How does a small protein grip a surface that mixes oily side chains with negative charges? This site, on a helix-turn-helix DNA binding domain protein, sets methionine and leucines among aspartates and glutamates, so a binder must cover the first kind without stranding the second.

Target sequence: MTVQETSRDAYDSIQPDLGAKQREVLDALKMLGPLCNADLSELLGWPINSVTPRVRELVQRGRVVEAHRGPGGATGRTVIFWSATTKG

Starting binder: NPLREINRITAKKLKATGIPSNNKMIRLLEAGVKIGEEIEARGGKTKKDIKDLKLLRELVAKQIEKKKNDPEAHQTYKNLYAYVEELLQ

A model of the two together, with the target as the first chain:
């Protein structure tokens, strides 16, 4: 691990490249965010169990953050709405 | 542009209802209108515009299929699809 890539350390050279599914989630959030996991599931056509881990991974990488909480999903219960970070 | 204005008016009407289940449809409509406005203001499409329009087209196509049994939503997404197609030409 090298420290010379501080401005990119949450991106390519310290962590693996984003997987295809992670990129799809990130791109949808960049264009249409904020979105909850249920919104992403419906938009992307993926089961919710495929969306949730991708969002978690993107949060861990600093690419996605909580924007707010509010009613969402099929139940209308309070859920987290996610945004892509303004880094990019 | 008539297609952009149809989509803008539809988004405004849906926003006025205050119905949260319409929020995704509103965001998709507004994304298309915004991209179209930026292309017109700049006088041309960029590579980023083309990438964004292709993603928007894909997302809207999925909604058209999912909303086949909801005529109002289905028609709304078809109108947006038509505008996105026009912008990609």
């Amino acid at each position: 691990m090298t420290v010379q890539e501080t401005s990119r350390d949450a991106y390519d050279s310290i962590q693996p490249d984003l997987g295809a599914k992670q990129r799809e989630v990130l791109d949808a959030l960049k264009m249409l965010g904020p979105l909850c996991n249920a919104d992403l599931s419906e938009l992307l056509g993926w089961p919710i169990n495929s969306v949730t881990p991708r969002v978690r991974e993107l949060v861990q990488r600093g690419r996605v953050v909580e924007a707010h909480r509010g009613p969402g999903g099929a139940t209308g219960r309070t859920v987290i709405f996610w945004s892509a970070t303004t880094k990019g | 542009n008539p297609l952009r204005e149809i989509n803008r008016i539809t988004a405004k009407k849906l926003k006025a209802t205050g119905i949260p289940s319409n929020n995704k449809m509103i965001r998709l409509l507004e994304a298309g209108v915004k991209i179209g406005e930026e292309i017109e203001a700049r006088g041309g499409k960029t590579k980023k515009d083309i990438k964004d329009l292709k993603l928007l087209r894909e997302l809207v196509a999925k909604q058209i299929e999912k909303k086949k049994n909801d005529p109002e939503a289905h028609q709304t997404y078809k109108n947006l699809y038509a505008y996105v197609e026009e912008l990609l030409q």

The binder, an 89-residue miniprotein, meets the site with its second and third helices. All structures and outcomes here are computed, not measured. Each step mutates the current lead, initially the starting binder, and is compared with it.

## Step 1

Is R27W/D52Q favourable for binding?

Prediction: Strongly unfavourable. The binder's Arg27, on helix 2, hydrogen-bonds to the backbone of target Leu32, while its Asp52, on helix 3, rests against target Met31. Tryptophan cannot mimic arginine's flexible reach, but the variant has no reliable pose to show which mutation matters.

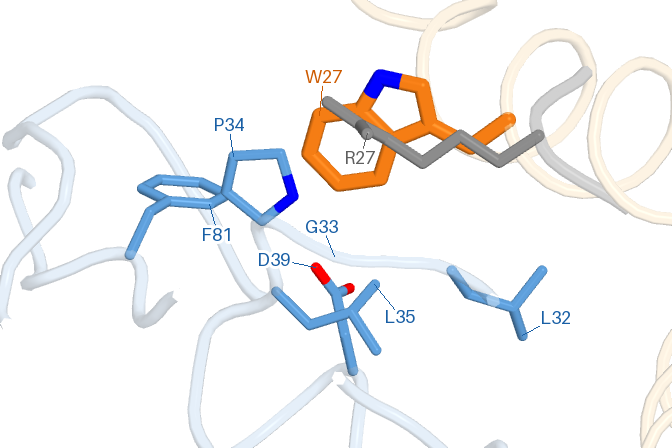
R27W near target Leu32, Gly33 and Pro34, with the old side chain gray, the new orange and the target blue. These views use one predicted model apiece and draw its polar contacts as dashes; some don't hold up in repeat predictions, and the text doesn't count them.

## Step 2

What does D52Y/L59V/K67N do to affinity?

Prediction: Lowers it. Tyrosine adds bulk beside target Met31, valine shortens a side chain touching target Leu43, and asparagine cannot keep the salt bridge to target Glu42. Any might contribute, as the variant's placement is uncertain.

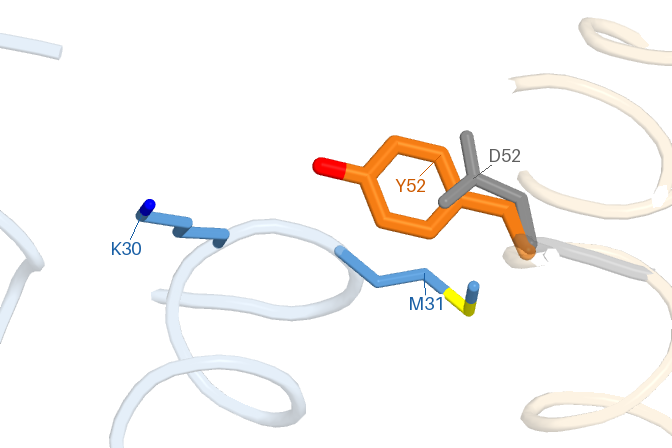
D52Y, overlaid on the earlier pose, beside target Lys30 and Met31.

## Step 3

Does R27Y/L56M lose affinity?

Prediction: Yes, heavily, and no dependable pose emerges. An aromatic ring again replaces the binder's backbone-binding Arg27, while methionine alters the contact its Leu56 makes with target Met31.

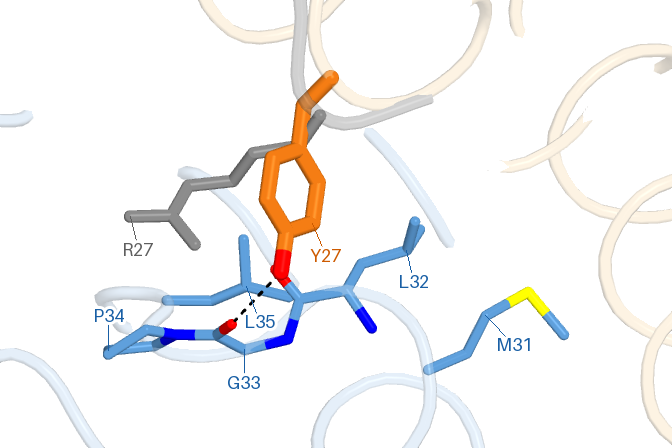
R27Y along target Met31 to Leu35.

## Step 4

Does L55Q/L59P/K62R favour binding?

Prediction: No, it is very unfavourable, leaving the pose unresolved. Glutamine puts a polar group where leucine covers target Met31, and proline probably disrupts helix 3. Arginine keeps the charge beside target Leu44.

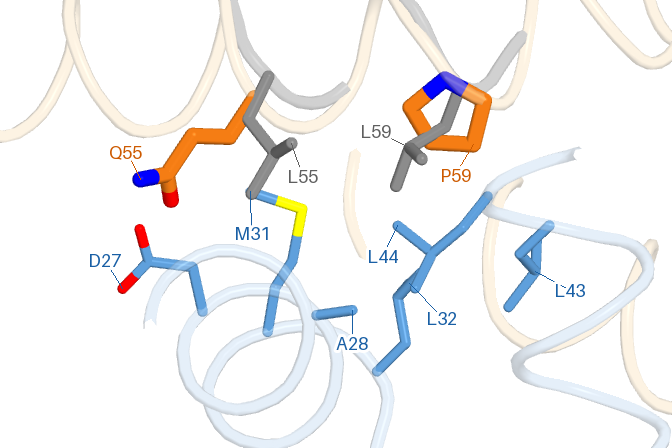
L55Q/L59P, overlaid on the earlier pose, near target Met31, Leu43 and Leu44.

## Step 5

How does L56F/K66T affect affinity?

Prediction: It falls. Phenylalanine may crowd target Met31, and threonine is probably too short to copy lysine's hydrogen bond to the backbone of target Glu42. Without a trustworthy pose, both remain guesses.

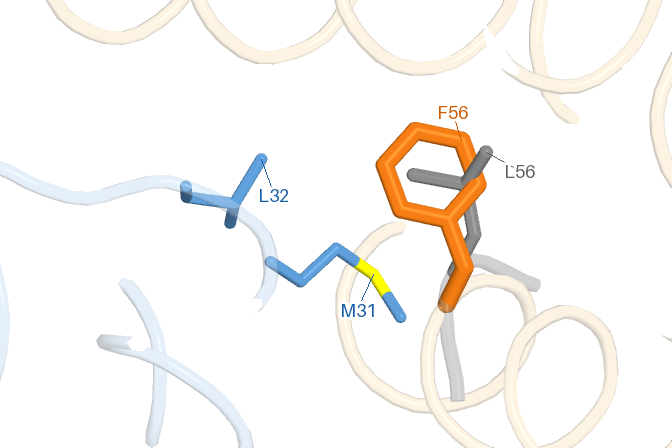
L56F beside target Met31 and Leu32.

## Step 6

Does Q63R/K67R cost affinity?

Prediction: No, it gains affinity and becomes the current lead. Binder position 63 trades a hydrogen bond to the backbone of target Glu42 for a salt bridge with that residue, while position 67 gives up its own bridge. Position 63 may be the better place for the charge, though the mutations are not tried separately.

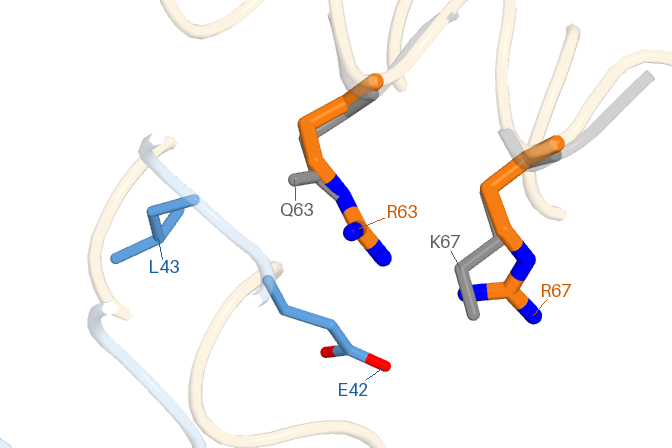
Q63R/K67R near target Glu42 and Leu43.

## Step 7

Is D52E/L56I good or bad for binding?

Prediction: Very bad, with no settled pose. Both binder positions touch target Met31. Glutamate is longer and isoleucine branches nearer the backbone, so shape may matter here even when chemistry is conserved.

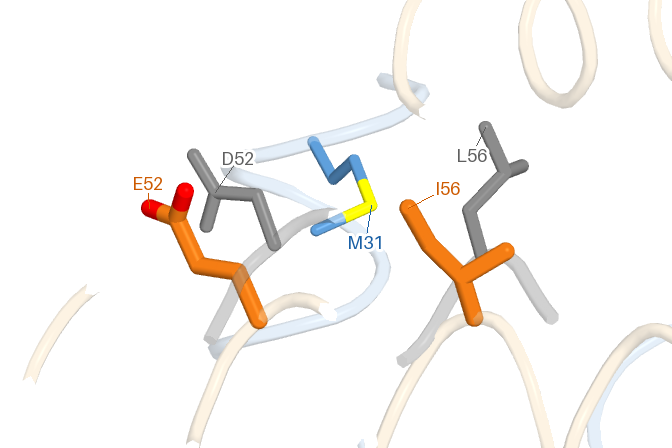
D52E/L56I around target Met31.

## Step 8

What happens to affinity with R27N/L28D/R63A?

Prediction: It drops steeply, and the binder's placement is unclear. Asparagine shortens the side chain bonding to the backbone of target Leu32, Gly33 and Pro34. Aspartate puts charge against oily Leu32, and alanine removes the bridge to target Glu42.

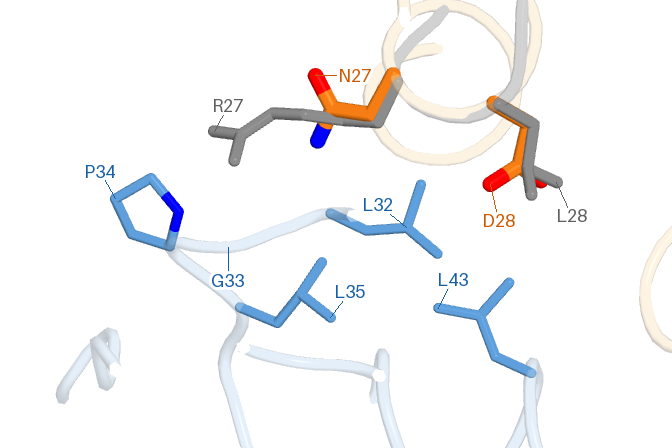
R27N/L28D, overlaid on the earlier pose, near target Leu32, Pro34 and Leu43.

## Step 9

Does L55F weaken binding?

Prediction: No, it strengthens binding greatly and is carried forward. Leucine at this helix 3 position touches target Asp27 and Met31; phenylalanine keeps both and also reaches Ala28 and Leu44. The broader ring likely fills hydrophobic space that leucine leaves open, and as the only mutation it earns the credit.

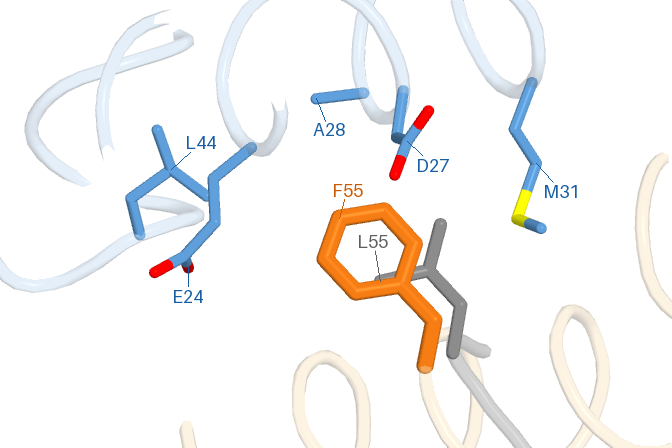
L55F among target Asp27, Ala28, Met31 and Leu44.

## Step 10

Is K24Q/L28F/K66R favourable?

Prediction: Unfavourable. On helix 2, Gln24 replaces lysine's salt bridges to target Asp39 and Glu42 with a hydrogen bond to Asp39. Binder Phe28 keeps leucine's partners, and Arg66 bonds to the backbone of target Glu42. The lost charge or added bulk may be responsible, especially as binder Ala31 also leaves target Met31.

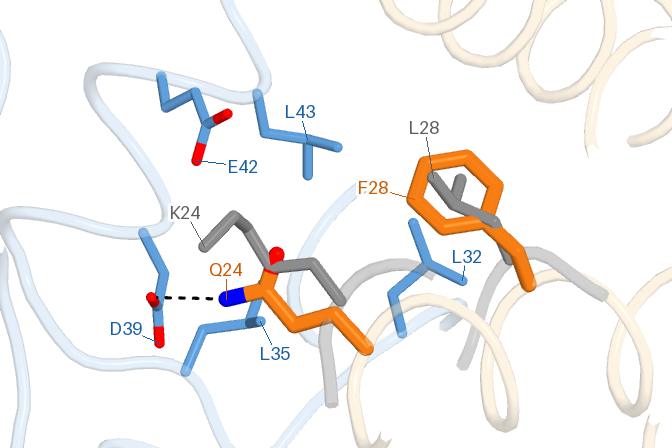
K24Q/L28F near target Leu32, Asp39, Glu42 and Leu43.

## Step 11

What does K66A do to affinity?

Prediction: Nothing meaningful, so the current lead stays. Binder Lys66 only grazes target Glu42, which may explain why it is dispensable. The Arg63 bridge to that glutamate also disappears without evident cost.

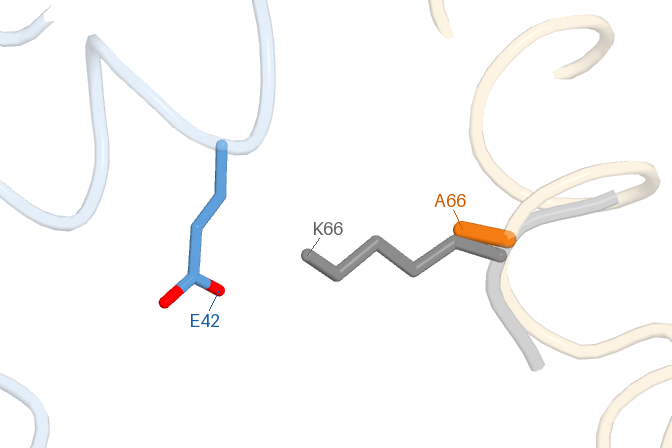
K66A near target Glu42.

## Step 12

Does K24P/K62I lose affinity?

Prediction: No, affinity is preserved, and the current lead is unchanged. Proline forfeits the bridges to target Asp39 and Glu42 but still touches Leu43, and isoleucine keeps lysine's contact with target Leu44. Binder Asn22 newly meets target Phe81, perhaps compensating. Charge at position 24 thus appears optional.

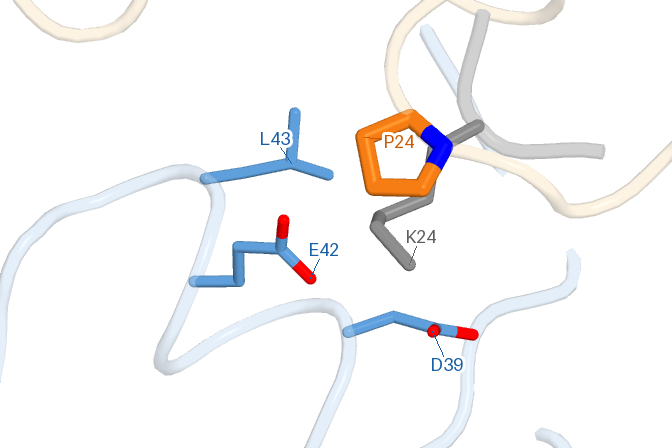
K24P near target Asp39, Glu42 and Leu43.

## Step 13

Does L28V help or hurt binding?

Prediction: It hurts severely. Binder Leu28 spans target Leu32 and Leu43, whereas the shorter valine reaches only Leu32. The neighbouring Arg27 also loses its hydrogen bond to target Gly33 and its packing against Pro34, suggesting that this leucine helps seat helix 2.

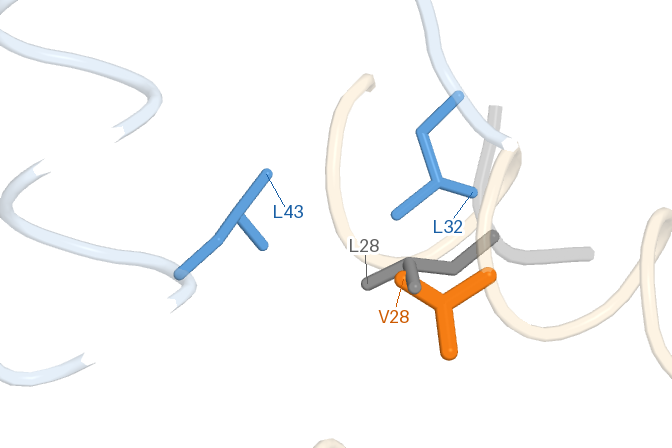
L28V beside target Leu32 and Leu43.

## Step 14

How does affinity respond to R27F/F55L/K66L?

Prediction: It falls sharply, with no credible pose. Phenylalanine's ring cannot make arginine's hydrogen bonds to the target backbone, and Leu55 undoes the gain of step 9. Replacing the binder's marginal Lys66 probably matters least.

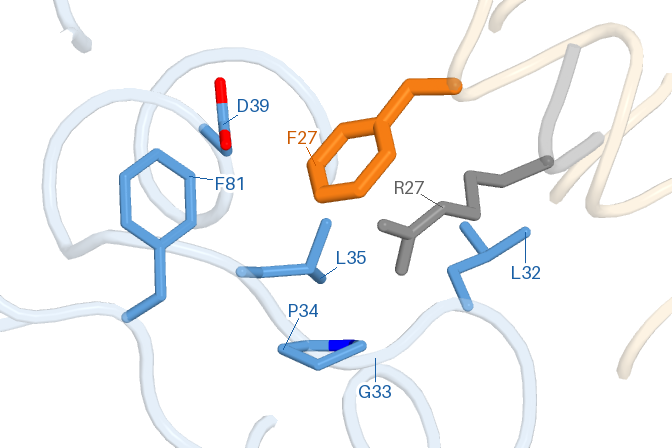
R27F near target Leu32, Gly33 and Pro34.

## Step 15

Does A31L/K51R/K62S give up affinity?

Prediction: Yes, a great deal. Binder Ala31 sits against target Met31, where leucine may not fit. Arginine keeps the charge facing target Asp27, while serine offers target Leu44 little to pack against. The pose is too uncertain to separate these effects.

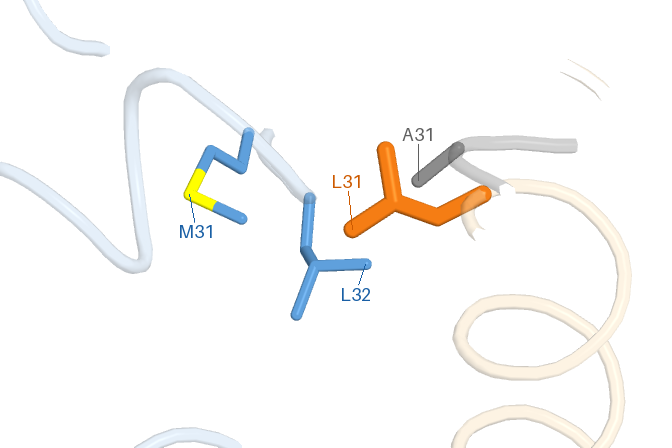
A31L beside target Met31 and Leu32.

## Step 16

Is R27Y/F55T/L59F favourable for binding?

Prediction: Highly unfavourable, without a reliable pose. The binder loses both its backbone-binding arginine and its ring over target Met31. Phenylalanine also adds bulk at position 59, which only brushes the target's leucines.

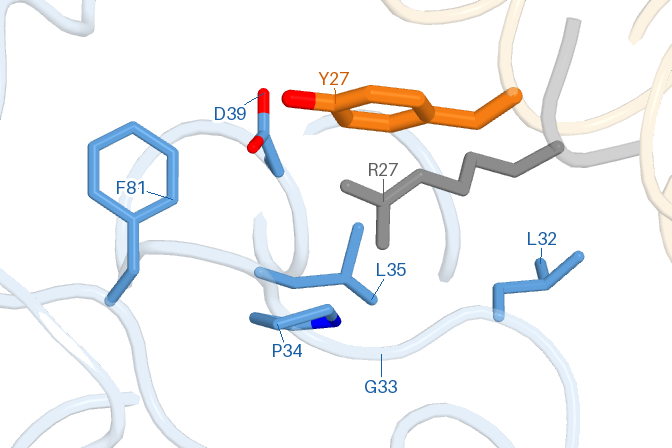
R27Y near target Leu32, Pro34 and Phe81.

## Step 17

What does N23H/K24R/V60T do to affinity?

Prediction: Raises it, making this the current lead. Where Asn23 has no lasting contact, the binder's His23 hydrogen-bonds to the backbone of target Pro34 and packs against Phe81. Arg24 keeps the bridge to target Asp39, and Thr60, like valine, makes no steady contact. The histidine is a plausible contributor, though it is not tried alone.

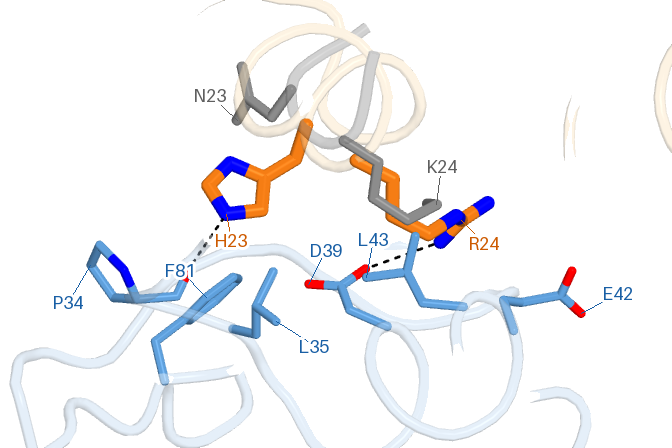
N23H/K24R near target Pro34, Asp39, Glu42 and Phe81.

## What the target asks of a binder

The best design carries N23H/K24R/L55F/V60T/Q63R/K67R. It has a confidently modelled interface and is predicted to bind far better than the start.

Final binder: NPLREINRITAKKLKATGIPSNHRMIRLLEAGVKIGEEIEARGGKTKKDIKDLKFLRELTAKRIEKRKNDPEAHQTYKNLYAYVEELLQ

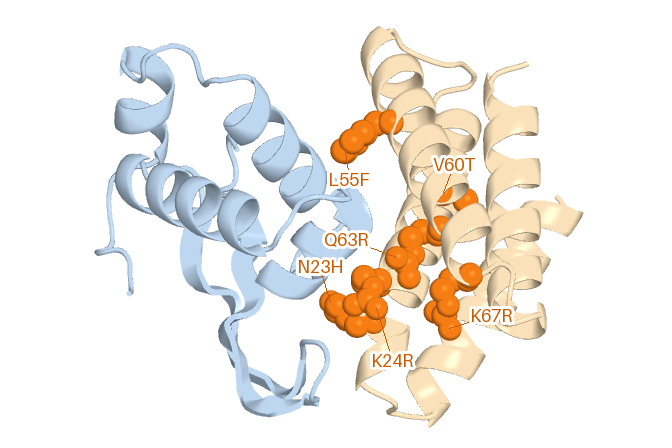
The final complex, target pale blue and binder pale orange, with side chains changed from the start as orange spheres.

The predictions favour a closely fitted hydrophobic centre. The clearest evidence is for the binder's Phe55 over target Ala28 and Met31, and its Leu28 spanning target Leu32 and Leu43. They also support keeping binder Ala31, Asp52 and Leu56 around target Met31, and Arg27 bonded to the target backbone. Every variant replacing these fares worse, though always with other mutations present.

At the edges, the models favour binder His23 against target Pro34 and Phe81, with Arg24 and Arg63 facing the acidic Asp39 and Glu42, although individual salt bridges look expendable and position 66 tolerates alanine. They argue against shortening position 28, shrinking the ring at 55, putting an aromatic at 27, or adding bulk to the other binder residues around target Met31.